Side-chain swaps in an antibody Fv directed at an Rrf2 family regulator

The target is an Rrf2 family transcriptional regulator from Alphaproteobacteria: MQLTAFTDYSLRALIYLAVSDGRQVSSREIAESYGISVHHVAKVCKWLVNEGYATATRGKGGGLRLAIAPEKIKIGEVVRRAERGTGLVECMRGRDGSCAIESACGLIAVLNDAHRAFFETLDRYSLADATANKRGIAKLLRQPELES

The starting binder is an antibody Fv: VH: DVQLQESGPSLVKPSQTLSLTCSVTGDSIAIGLWSWIRKFPGNRLEYMGFVYDAGDTYYNPSLKSRISITRDTSKNQYYLDLNSVTTEDTATYYCANLDDGYWGQGTLVTVSA VL: DIVLTQSPATLSVTPGNSVSLSCRASQSVSNELHWYQQKSHESPRLLIKYATERNSGIPSRFSGSGSGTDFTLSINSVETEDFGMYFCQQDYSEPLTFGGGTKLEIK

Here is the predicted structure of the unmutated complex.
């Protein structure tokens, strides 16, 4: 089971913002820190703003910061929203109910149970849990150190 | 309801600078990727570049020293300057946000003496 | 640059029949392949994003498949309003690139 690149980059951007402790952060900084393309990060950052996870400051010197405390950002909800319209989220509703054995299929019930357990597990963790070691993560990302 | 609208001259002489404006309504250009794309005669599309964040840019290397993309977030507009144009720069120019699938209606710019 | 090769260049179809349009990338683009429709004198319209995800408001007769280097746009039961140009576009790597297009025309 593999998350989409969009979901992966969304989680990485959230981690970066979380360890930045409210400092305004640009898409370029995030992209350079992870070694990923700026257009992927900029796309993801716009989505984070649209979903209410981040706020953008307009004008010269603008950037992003979290809009919601890391403790209130559930990993399962982020993944669920980012994977909306993909097979991961729509496993139960795939091909418009065109599953050939839908009415008699015990396998569907097993797969739905596994799918539910996946998200129930993710729902137990917040962005704060994933970033408990802020200093270690910031060092690995080679962030500019905070002054004082 | 997001709308993008190109404006600028439809005729430019060789060696001059092609300058276009994209006016955006229904969304803020302060975040996301705001692009210029052109379509040549014969239906070939070329991605020219984008502006993002605090005015940072990416330019297609094929255009590198000739292209400049800037913005004014207070007017919610972004701009294309293409220097030293030739007849090969004749194309329909679009502003676009490809991530959300929004395009302007396009403006034909003809480069001729 | 990642080259996207679309085939066929022109596809003639009788309304009501189904068609498939091909897009092949010169290297893997994962699922970062999108499909656009452009009718005469109109702006491109995003049909499919991320290879398989239908954009909001796009009829269910349009579907996308593939990953990596080989992608297909399928149109079930082509309608007269579907005639025009179809482009694939990748945003896996800069510069972002477009395919050369497939013209869908009435047979």
């Amino acid at each position: 089971m593999q998350l989409t690149a969009f979901t992966d980059y969304s989680l990485r951007a959230l981690i970066y913002l979380a360890v930045s402790d409210g400092r305004q952060v640009s898409s370029r900084e995030i992209a350079e820190s992870y070694g990923i393309s700026v257009h992927h990060v900029a796309k993801v950052c716009k989505w984070l703003v649209n979903e209410g996870y981040a706020t953008a400051t307009r004008g010269k010197g603008g950037g992003l910061r979290l809009a919601i405390a890391p403790e209130k950002i559930k990993i399962g909800e982020v993944v669920r929203r980012a994977e909306r319209g993909t097979g991961l989220v729509e496993c139960m509703r795939g091909r418009d109910g065109s599953c050939a054995i839908e009415s008699a299929c015990g396998l569907i019930a097993v797969l739905n149970d596994a799918h539910r357990a996946f998200f129930e597990t993710l729902d137990r963790y917040s962005l704060a849990d994933a970033t408990a070691n802020k200093r270690g993560i910031a060092k690995l990302l080679r962030q500019p150190e905070l002054e004082s | 309801d997001v709308q993008l609208q190109e404006s600028g001259p439809s005729l430019v002489k060789p060696s001059q600078t092609l300058s276009l404006t994209c006016s955006v309504t229904g969304d803020s250009i302060a975040i996301g990727l705001w692009s210029w794309i052109r379509k040549f005669p014969g239906n070939r599309l070329e991605y020219m570049g984008f502006v993002y964040d605090a005015g940072d840019t990416y330019y297609n290397p094929s255009l590198k020293s000739r292209i400049s993309i800037t913005r004014d977030t207070s007017k919610n507009q972004y701009y294309l300057d293409l220097n030293s144009v030739t007849t090969e720069d004749t194309a329909t120019y679009y502003c676009a946000n490809l991530d959300d699938g929004y395009w302007g209606q396009g403006t034909l710019v003809t480069v001729s003496a | 640059d990642i080259v996207l090769t679309q085939s066929p260049a022109t596809l003639s179809v009788t309304p009501g029949n189904s068609v498939s349009l091909s897009c092949r990338a010169s290297q893997s683009v994962s699922n970062e392949l999108h499909w656009y429709q452009q009718k005469s004198h109109e702006s491109p319209r995003l049909l499919i994003k991320y290879a398989t995800e239908r954009n909001s408001g796009i009829p269910s007769r349009f579907s996308g498949s593939g990953s990596g280097t080989d992608f297909t746009l399928s149109i079930n039961s082509v309608e007269t309003e579907d005639f025009g140009m179809y482009f694939c576009q990748q945003d896996y790597s800069e510069p972002l690139t477009f395919g050369g297009g497939t013209k869908l025309e009435i047979k």

The site spans helical target residues (Ser27, Arg28 and a face running from Val38 to Val49), the strand residues Ala56 and Leu64, and a glycine-rich loop between those two. It is rich in basic side chains, including Arg28, Lys43, Lys46 and Arg58. Binder residues are labelled heavy or light and numbered sequentially along each chain, and unlabelled residues belong to the target. Each design is built on the best so far, called the parent. All structures and binding outcomes here come from computation, not measurement.

Design 1 swaps heavy phenylalanine 50 to tryptophan, heavy alanine 54 to glycine, heavy aspartate 100 to glutamate and light glutamate 32 to arginine. The old residues touch, respectively, Val38 and His39, Gly61 and Gly62, Lys46, and His40 and Lys43. The result is expected to be a much weaker binder, and it cannot be placed reliably on the target. An arginine facing Lys43 plausibly turns attraction into repulsion, though no swap is isolated.

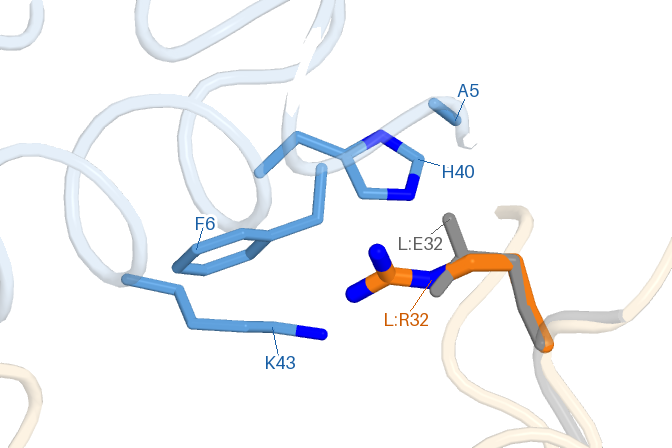
Light glutamate 32 to arginine, overlaid on the parent's pose near His40 and Lys43, with the old side chain gray, the new one orange and target residues blue. Each close-up shows one of several predicted models, with close polar atoms joined by dashes; the text follows the consensus of the predictions, so the two can differ.

Design 2 changes heavy alanine 54, which rests against Gly61 and Gly62, to tyrosine. A weaker binder is expected. The tyrosine finds no lasting partner, while heavy Tyr52 and heavy Asp53 lose their packing against Ser27. A large ring probably fits poorly beside the glycine-rich loop and disturbs its neighbours.

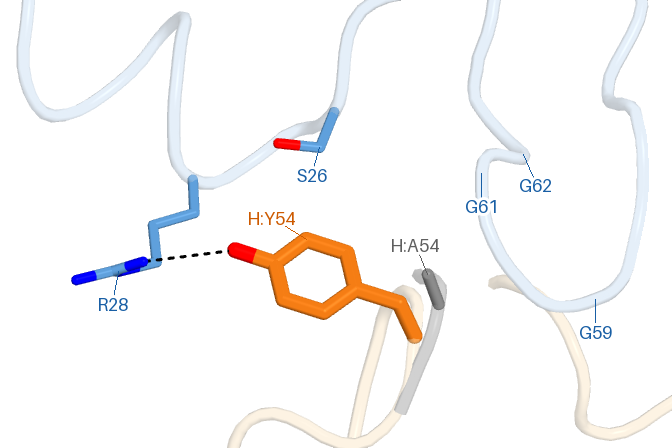
Heavy alanine 54 to tyrosine, with Ser26, Arg28, Gly61 and Gly62.

In design 3, heavy aspartate 53 goes to histidine. The aspartate lies against Ser26 and hydrogen-bonds to both the backbone and side chain of Ser27. This design is expected to be a weaker binder. The histidine contacts Leu64 instead, which apparently does not repay the lost hydrogen bonds.

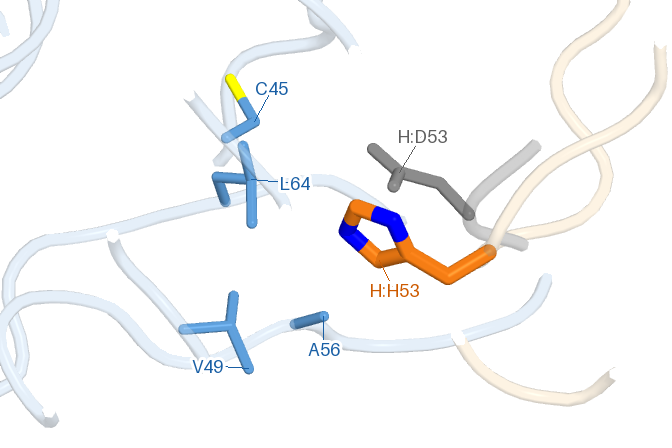
Heavy aspartate 53 to histidine, with the parent overlaid on the new pose near Cys45, Val49, Ala56 and Leu64.

Design 4 pairs heavy aspartate 27 to glutamine with light aspartate 91 to leucine. The former aspartate forms a salt bridge with Lys46, and the latter forms one with Lys43 while also contacting His39 and His40. The pair is expected to give a weaker binder. The glutamine hydrogen-bonds to Lys46 and the leucine still meets both histidines, but both salt bridges are gone, which is the likely cost.

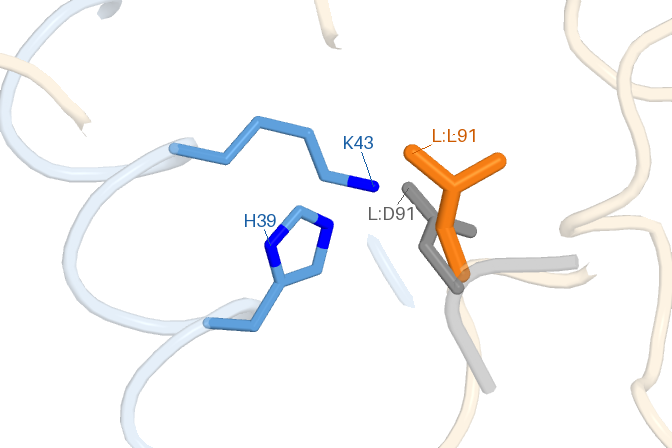
Light aspartate 91 to leucine, with His39 and Lys43.

Design 5 swaps light leucine 96, which sits against His39, to phenylalanine. It is expected to be a stronger binder and becomes the parent. Light Phe96 keeps the same partner, and heavy Asp99 gains a salt bridge with Lys43. A flat aromatic ring may cover the histidine better than a branched side chain does.

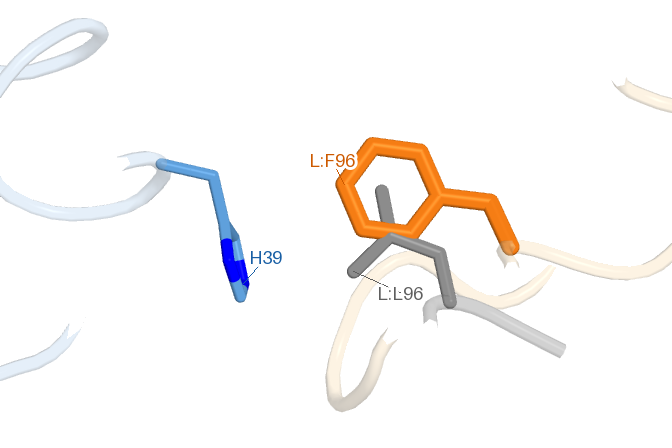
Light leucine 96 to phenylalanine, beside His39.

Design 6 takes heavy glycine 32, which only grazes Ala42 and Lys46, to aspartate. The expectation is a much weaker binder. The new carboxylate pairs with Lys46, but heavy Asp27 loses its own bridge to that lysine and heavy Ile31 comes away from Cys45 and Lys46. With heavy Asp27 and heavy Asp100 already serving Lys46, another acid may simply compete with them.

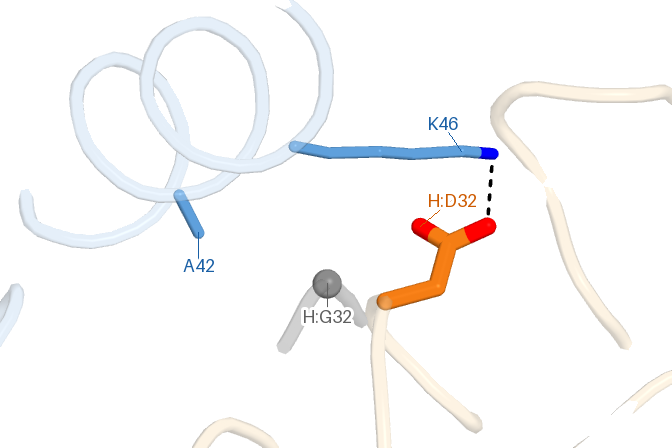
Heavy glycine 32 to aspartate, with Ala42 and Lys46.

Design 7 combines heavy aspartate 27 to serine, heavy asparagine 97 to tyrosine, light aspartate 91 to glutamate and light phenylalanine 96 to leucine. In the parent, the aspartates bridge to Lys46 and Lys43 respectively, the asparagine skims Lys46, and the phenylalanine meets His39. This is expected to be a much weaker binder. The tyrosine lies against Lys46 and the glutamate keeps the Lys43 bridge, but the serine hardly reaches Lys46. Losing that salt bridge and the ring at His39 probably both contribute.

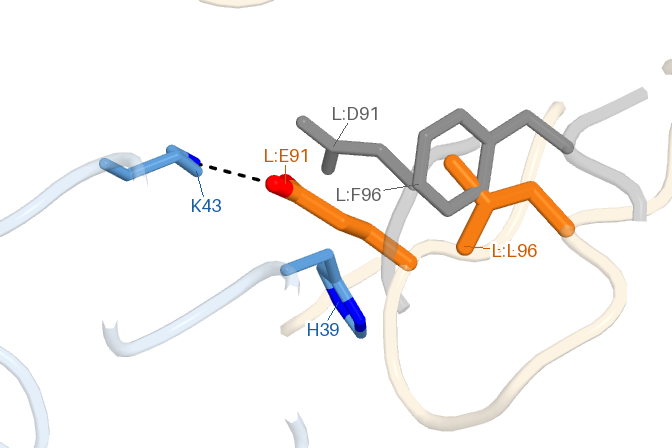
Light aspartate 91 to glutamate and light phenylalanine 96 to leucine, with His39 and Lys43.

Design 8 changes heavy alanine 54 to leucine. In this parent the alanine makes only glancing contact with Ser26, Lys60 and Gly62. The swap is expected to make a weaker binder. Leucine settles against Gly62, but heavy Asp53 loses a hydrogen bond to Ser27, and heavy Thr73 loses one to the Gly59 backbone. As with tyrosine, bulk here seems to unsettle nearby contacts.

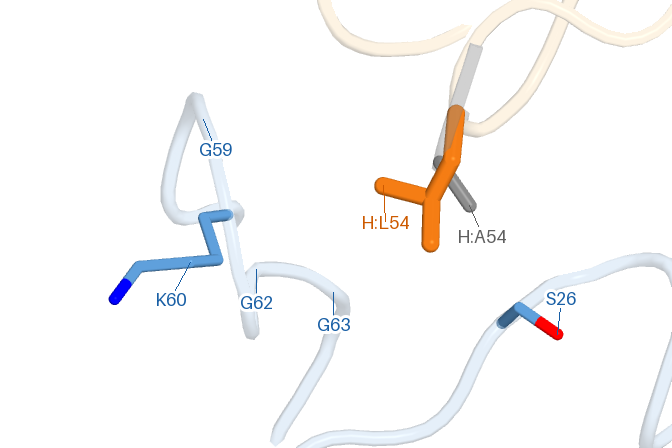
Heavy alanine 54 to leucine, with Ser26, Gly59, Lys60 and Gly62.

Design 9 swaps heavy alanine 30 to isoleucine and heavy tyrosine 58 to threonine. The alanine touches the target's Arg58, whereas the tyrosine has no consistent partner. A stronger binder is expected, and both swaps are carried forward. The isoleucine spans Ala56 as well as Arg58, and the threonine just brushes Val38. Added nonpolar packing is a plausible cause, although either swap could be responsible.

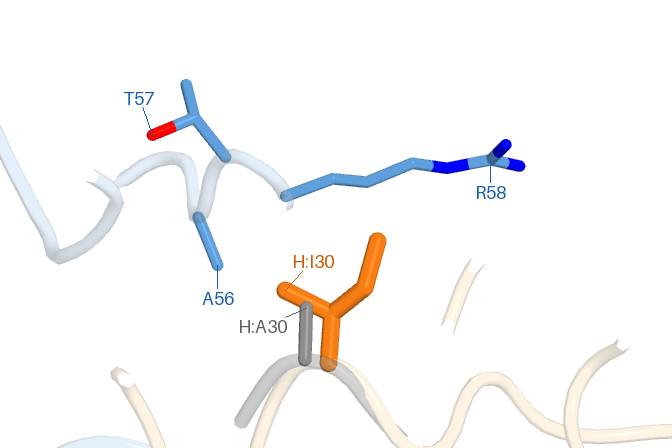
Heavy alanine 30 to isoleucine, with the target's Ala56, Thr57 and Arg58.

In design 10, heavy aspartate 99 goes to asparagine and light serine 30 to aspartate. Heavy Asp99 is salt-bridged to Lys43, and the serine makes no regular contact. The design is expected to bind about as well as the parent, which is retained. The asparagine lies against Lys46 and the new aspartate stays unengaged. Fresh contacts with Ser26, Gly61 and Gly63 elsewhere may offset the lost bridge.

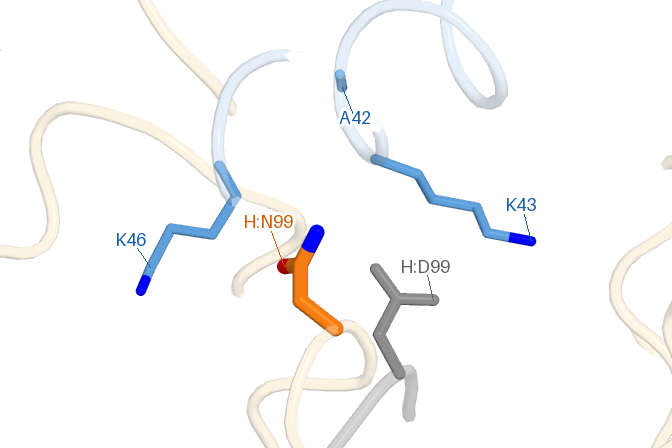
Heavy aspartate 99 to asparagine, with Ala42, Lys43 and Lys46.

Design 11 brings together heavy tyrosine 52 to lysine, heavy alanine 54 to asparagine, heavy aspartate 100 to glutamate and light tyrosine 92 to methionine. Heavy Tyr52 nestles among Ser27, Val38 and Ala42 and hydrogen-bonds to Arg28, heavy Asp100 pairs with Lys46, and the other two contact the target only faintly. The product is expected to be a much weaker binder. No dependable pose emerges, so contacts cannot explain this, though trading a well-packed ring for a positive charge near Arg28 is a reasonable suspect.

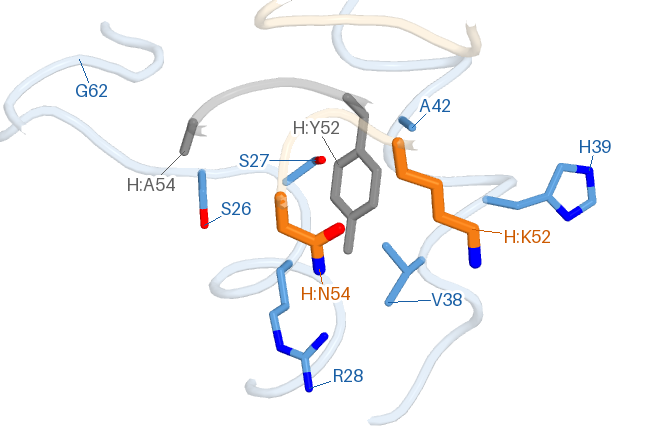
Heavy tyrosine 52 to lysine and heavy alanine 54 to asparagine, with Ser27, Arg28, Val38, Ala42 and Gly62.

Design 12 makes four heavy-chain swaps: glycine 32 to aspartate, phenylalanine 50 to threonine, aspartate 99 to asparagine and aspartate 100 to leucine. The glycine grazes Lys46, the phenylalanine touches His39, and the aspartates bridge to Lys43 and Lys46 respectively. It is expected to be a stronger binder, and all four pass into the new parent. Heavy Asp32 rests against Lys46 and heavy Asn99 against Lys43, while the threonine and leucine make little or no contact. Heavy Tyr52 now reaches His39, and heavy Asp53 adds a backbone hydrogen bond with Gly63. The aspartate that was costly in design 6 may be tolerated because two other acids leave, but the contributions cannot be separated.

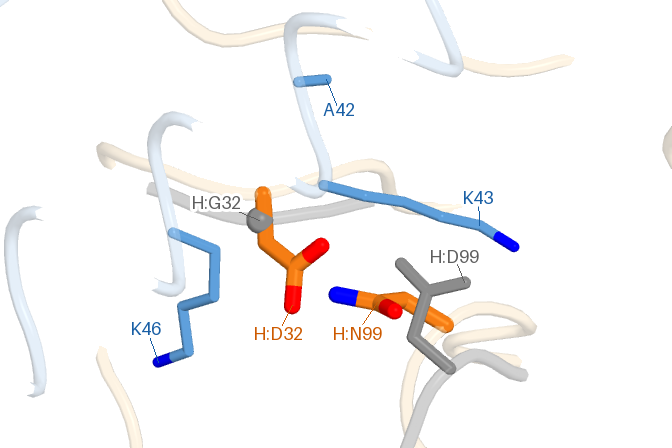
Heavy aspartate 99 to asparagine and heavy glycine 32 to aspartate, with Ala42, Lys43 and Lys46.

Design 13 swaps light tyrosine 50, hydrogen-bonded to Lys43, to phenylalanine, and light serine 93, at the fringe of His39, to asparagine. Predicted binding is essentially unchanged, and the parent stays. The phenylalanine loses hold of Lys43 and the asparagine remains marginal, suggesting that the tyrosine hydroxyl adds little.

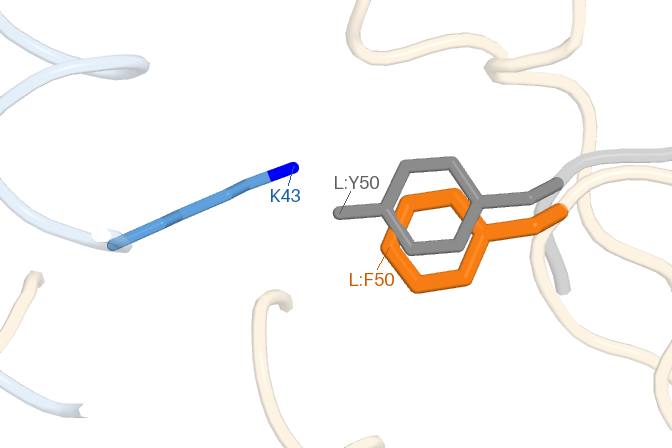
Light tyrosine 50 to phenylalanine, with Lys43.

Design 14 changes, in the heavy chain, aspartate 27 to threonine, isoleucine 31 to tryptophan, aspartate 56 to glutamate and threonine 57 to glutamate. The isoleucine fits among Cys45, Lys46, Val49 and Ala56, the aspartates bridge to Lys46 and Arg28 respectively, and the backbone of heavy Thr57 bonds to Arg28. A much weaker binder is expected. The pose shifts, with the tryptophan lying along Ala56 and Gly62 to Leu64, and both original bridges and the backbone bond disappear. The ring may be too large for the isoleucine's place, though the polar losses could matter as much.

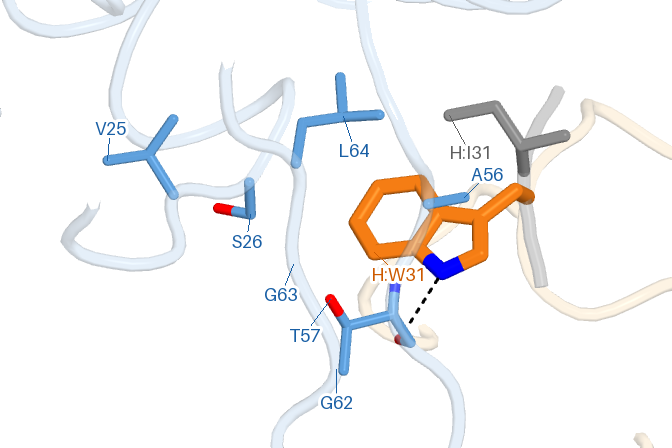
Heavy isoleucine 31 to tryptophan, with the target's Ala56, Thr57, Gly62, Gly63 and Leu64.

Design 15 takes heavy leucine 100, which scarcely reaches Lys46, to threonine. It is expected to be neither a stronger nor a weaker binder, so leucine is kept. The threonine makes no stable contact, consistent with a position that is now peripheral.

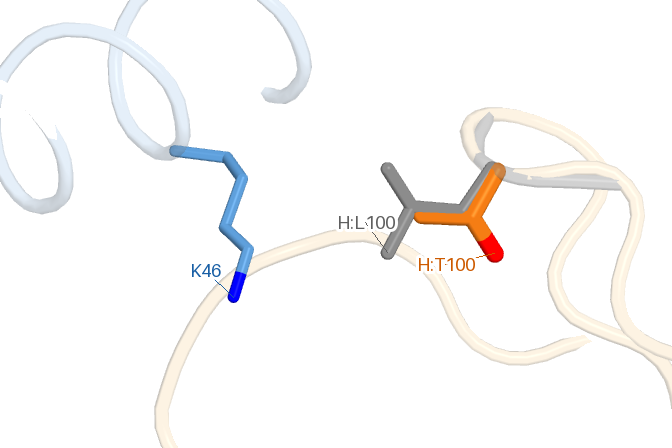
Heavy leucine 100 to threonine, with Lys46.

Design 16 combines heavy isoleucine 31 to valine, heavy alanine 54 to glycine, heavy asparagine 99 to aspartate and light phenylalanine 96 to leucine. The isoleucine covers Cys45, Lys46, Val49 and Ala56, the alanine skims Ser26 and the glycine-rich loop, the asparagine touches Lys43 and the phenylalanine His39. Together they are expected to yield a much weaker binder. Valine keeps only Lys46, the aspartate regains its Lys43 bridge and leucine still meets His39. Reduced packing by the valine and loss of the aromatic ring probably outweigh the restored charge pair.

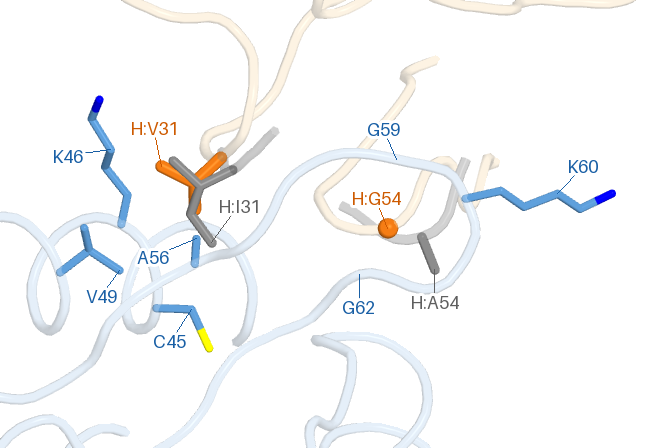
Heavy isoleucine 31 to valine and heavy alanine 54 to glycine, with Cys45, Lys46, Val49, Ala56, Lys60 and Gly62.

Design 17 swaps heavy isoleucine 31, seated in that same patch, to tryptophan, and heavy threonine 58, hydrogen-bonded to Arg28, to glutamine. It is expected to be a weaker binder. The tryptophan retains only Ala56, the glutamine gives up the Arg28 bond, and heavy Asp53 loses its backbone bond with Gly63. An oversized ring is again a likely factor, although it is not tested alone.

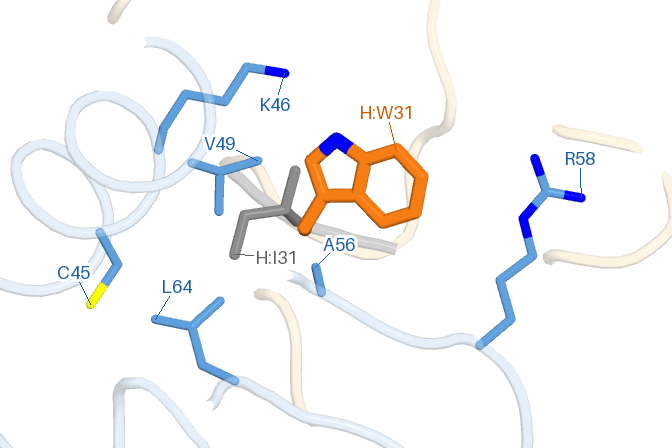
Heavy isoleucine 31 to tryptophan, with Cys45, Lys46, Val49 and Ala56.

The best overall is design 12, which has a confidently modelled interface and is expected to be a much stronger binder than the start. It carries light Phe96 and, in the heavy chain, Ile30, Asp32, Thr50, Thr58, Asn99 and Leu100.

Its sequence is: VH: DVQLQESGPSLVKPSQTLSLTCSVTGDSIIIDLWSWIRKFPGNRLEYMGTVYDAGDTTYNPSLKSRISITRDTSKNQYYLDLNSVTTEDTATYYCANLNLGYWGQGTLVTVSA VL: DIVLTQSPATLSVTPGNSVSLSCRASQSVSNELHWYQQKSHESPRLLIKYATERNSGIPSRFSGSGSGTDFTLSINSVETEDFGMYFCQQDYSEPFTFGGGTKLEIK

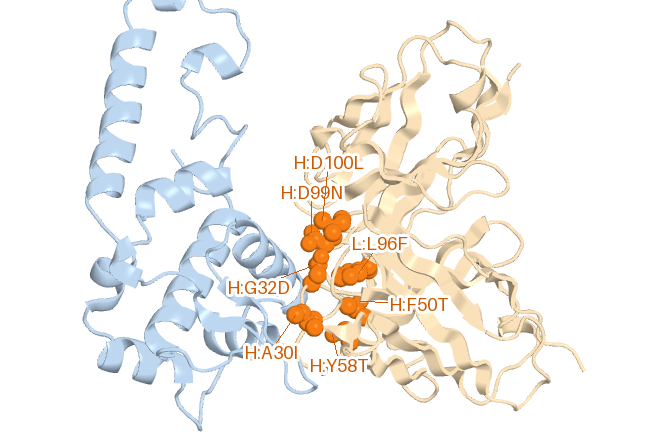
The final complex, with the target pale blue, the binder pale orange and side chains that differ from the start as orange spheres.

The predictions favor closely fitted nonpolar side chains at this site. The clearest case is an aromatic ring at light 96 against His39. Evidence from combined swaps also supports isoleucine at heavy 31 among Cys45, Lys46, Val49 and Ala56, isoleucine at heavy 30 over Ala56 and Arg58, and tyrosine at heavy 52 against Val38, His39 and Ala42. Around these, the predictions favor aspartate at heavy 53 for hydrogen bonds to Ser27 and, less directly, aspartates at heavy 27, heavy 56 and light 91 to pair with Lys46, Arg28 and Lys43 respectively.

They disfavor bulk at heavy 54 and histidine at heavy 53. Designs with valine or tryptophan at heavy 31, or a positive charge at heavy 52 or light 32, also fare poorly, though always alongside other swaps. Despite the site's basic character, extra acid is not reliably rewarded: the predictions favor giving each lysine a well-placed partner over crowding carboxylates around it.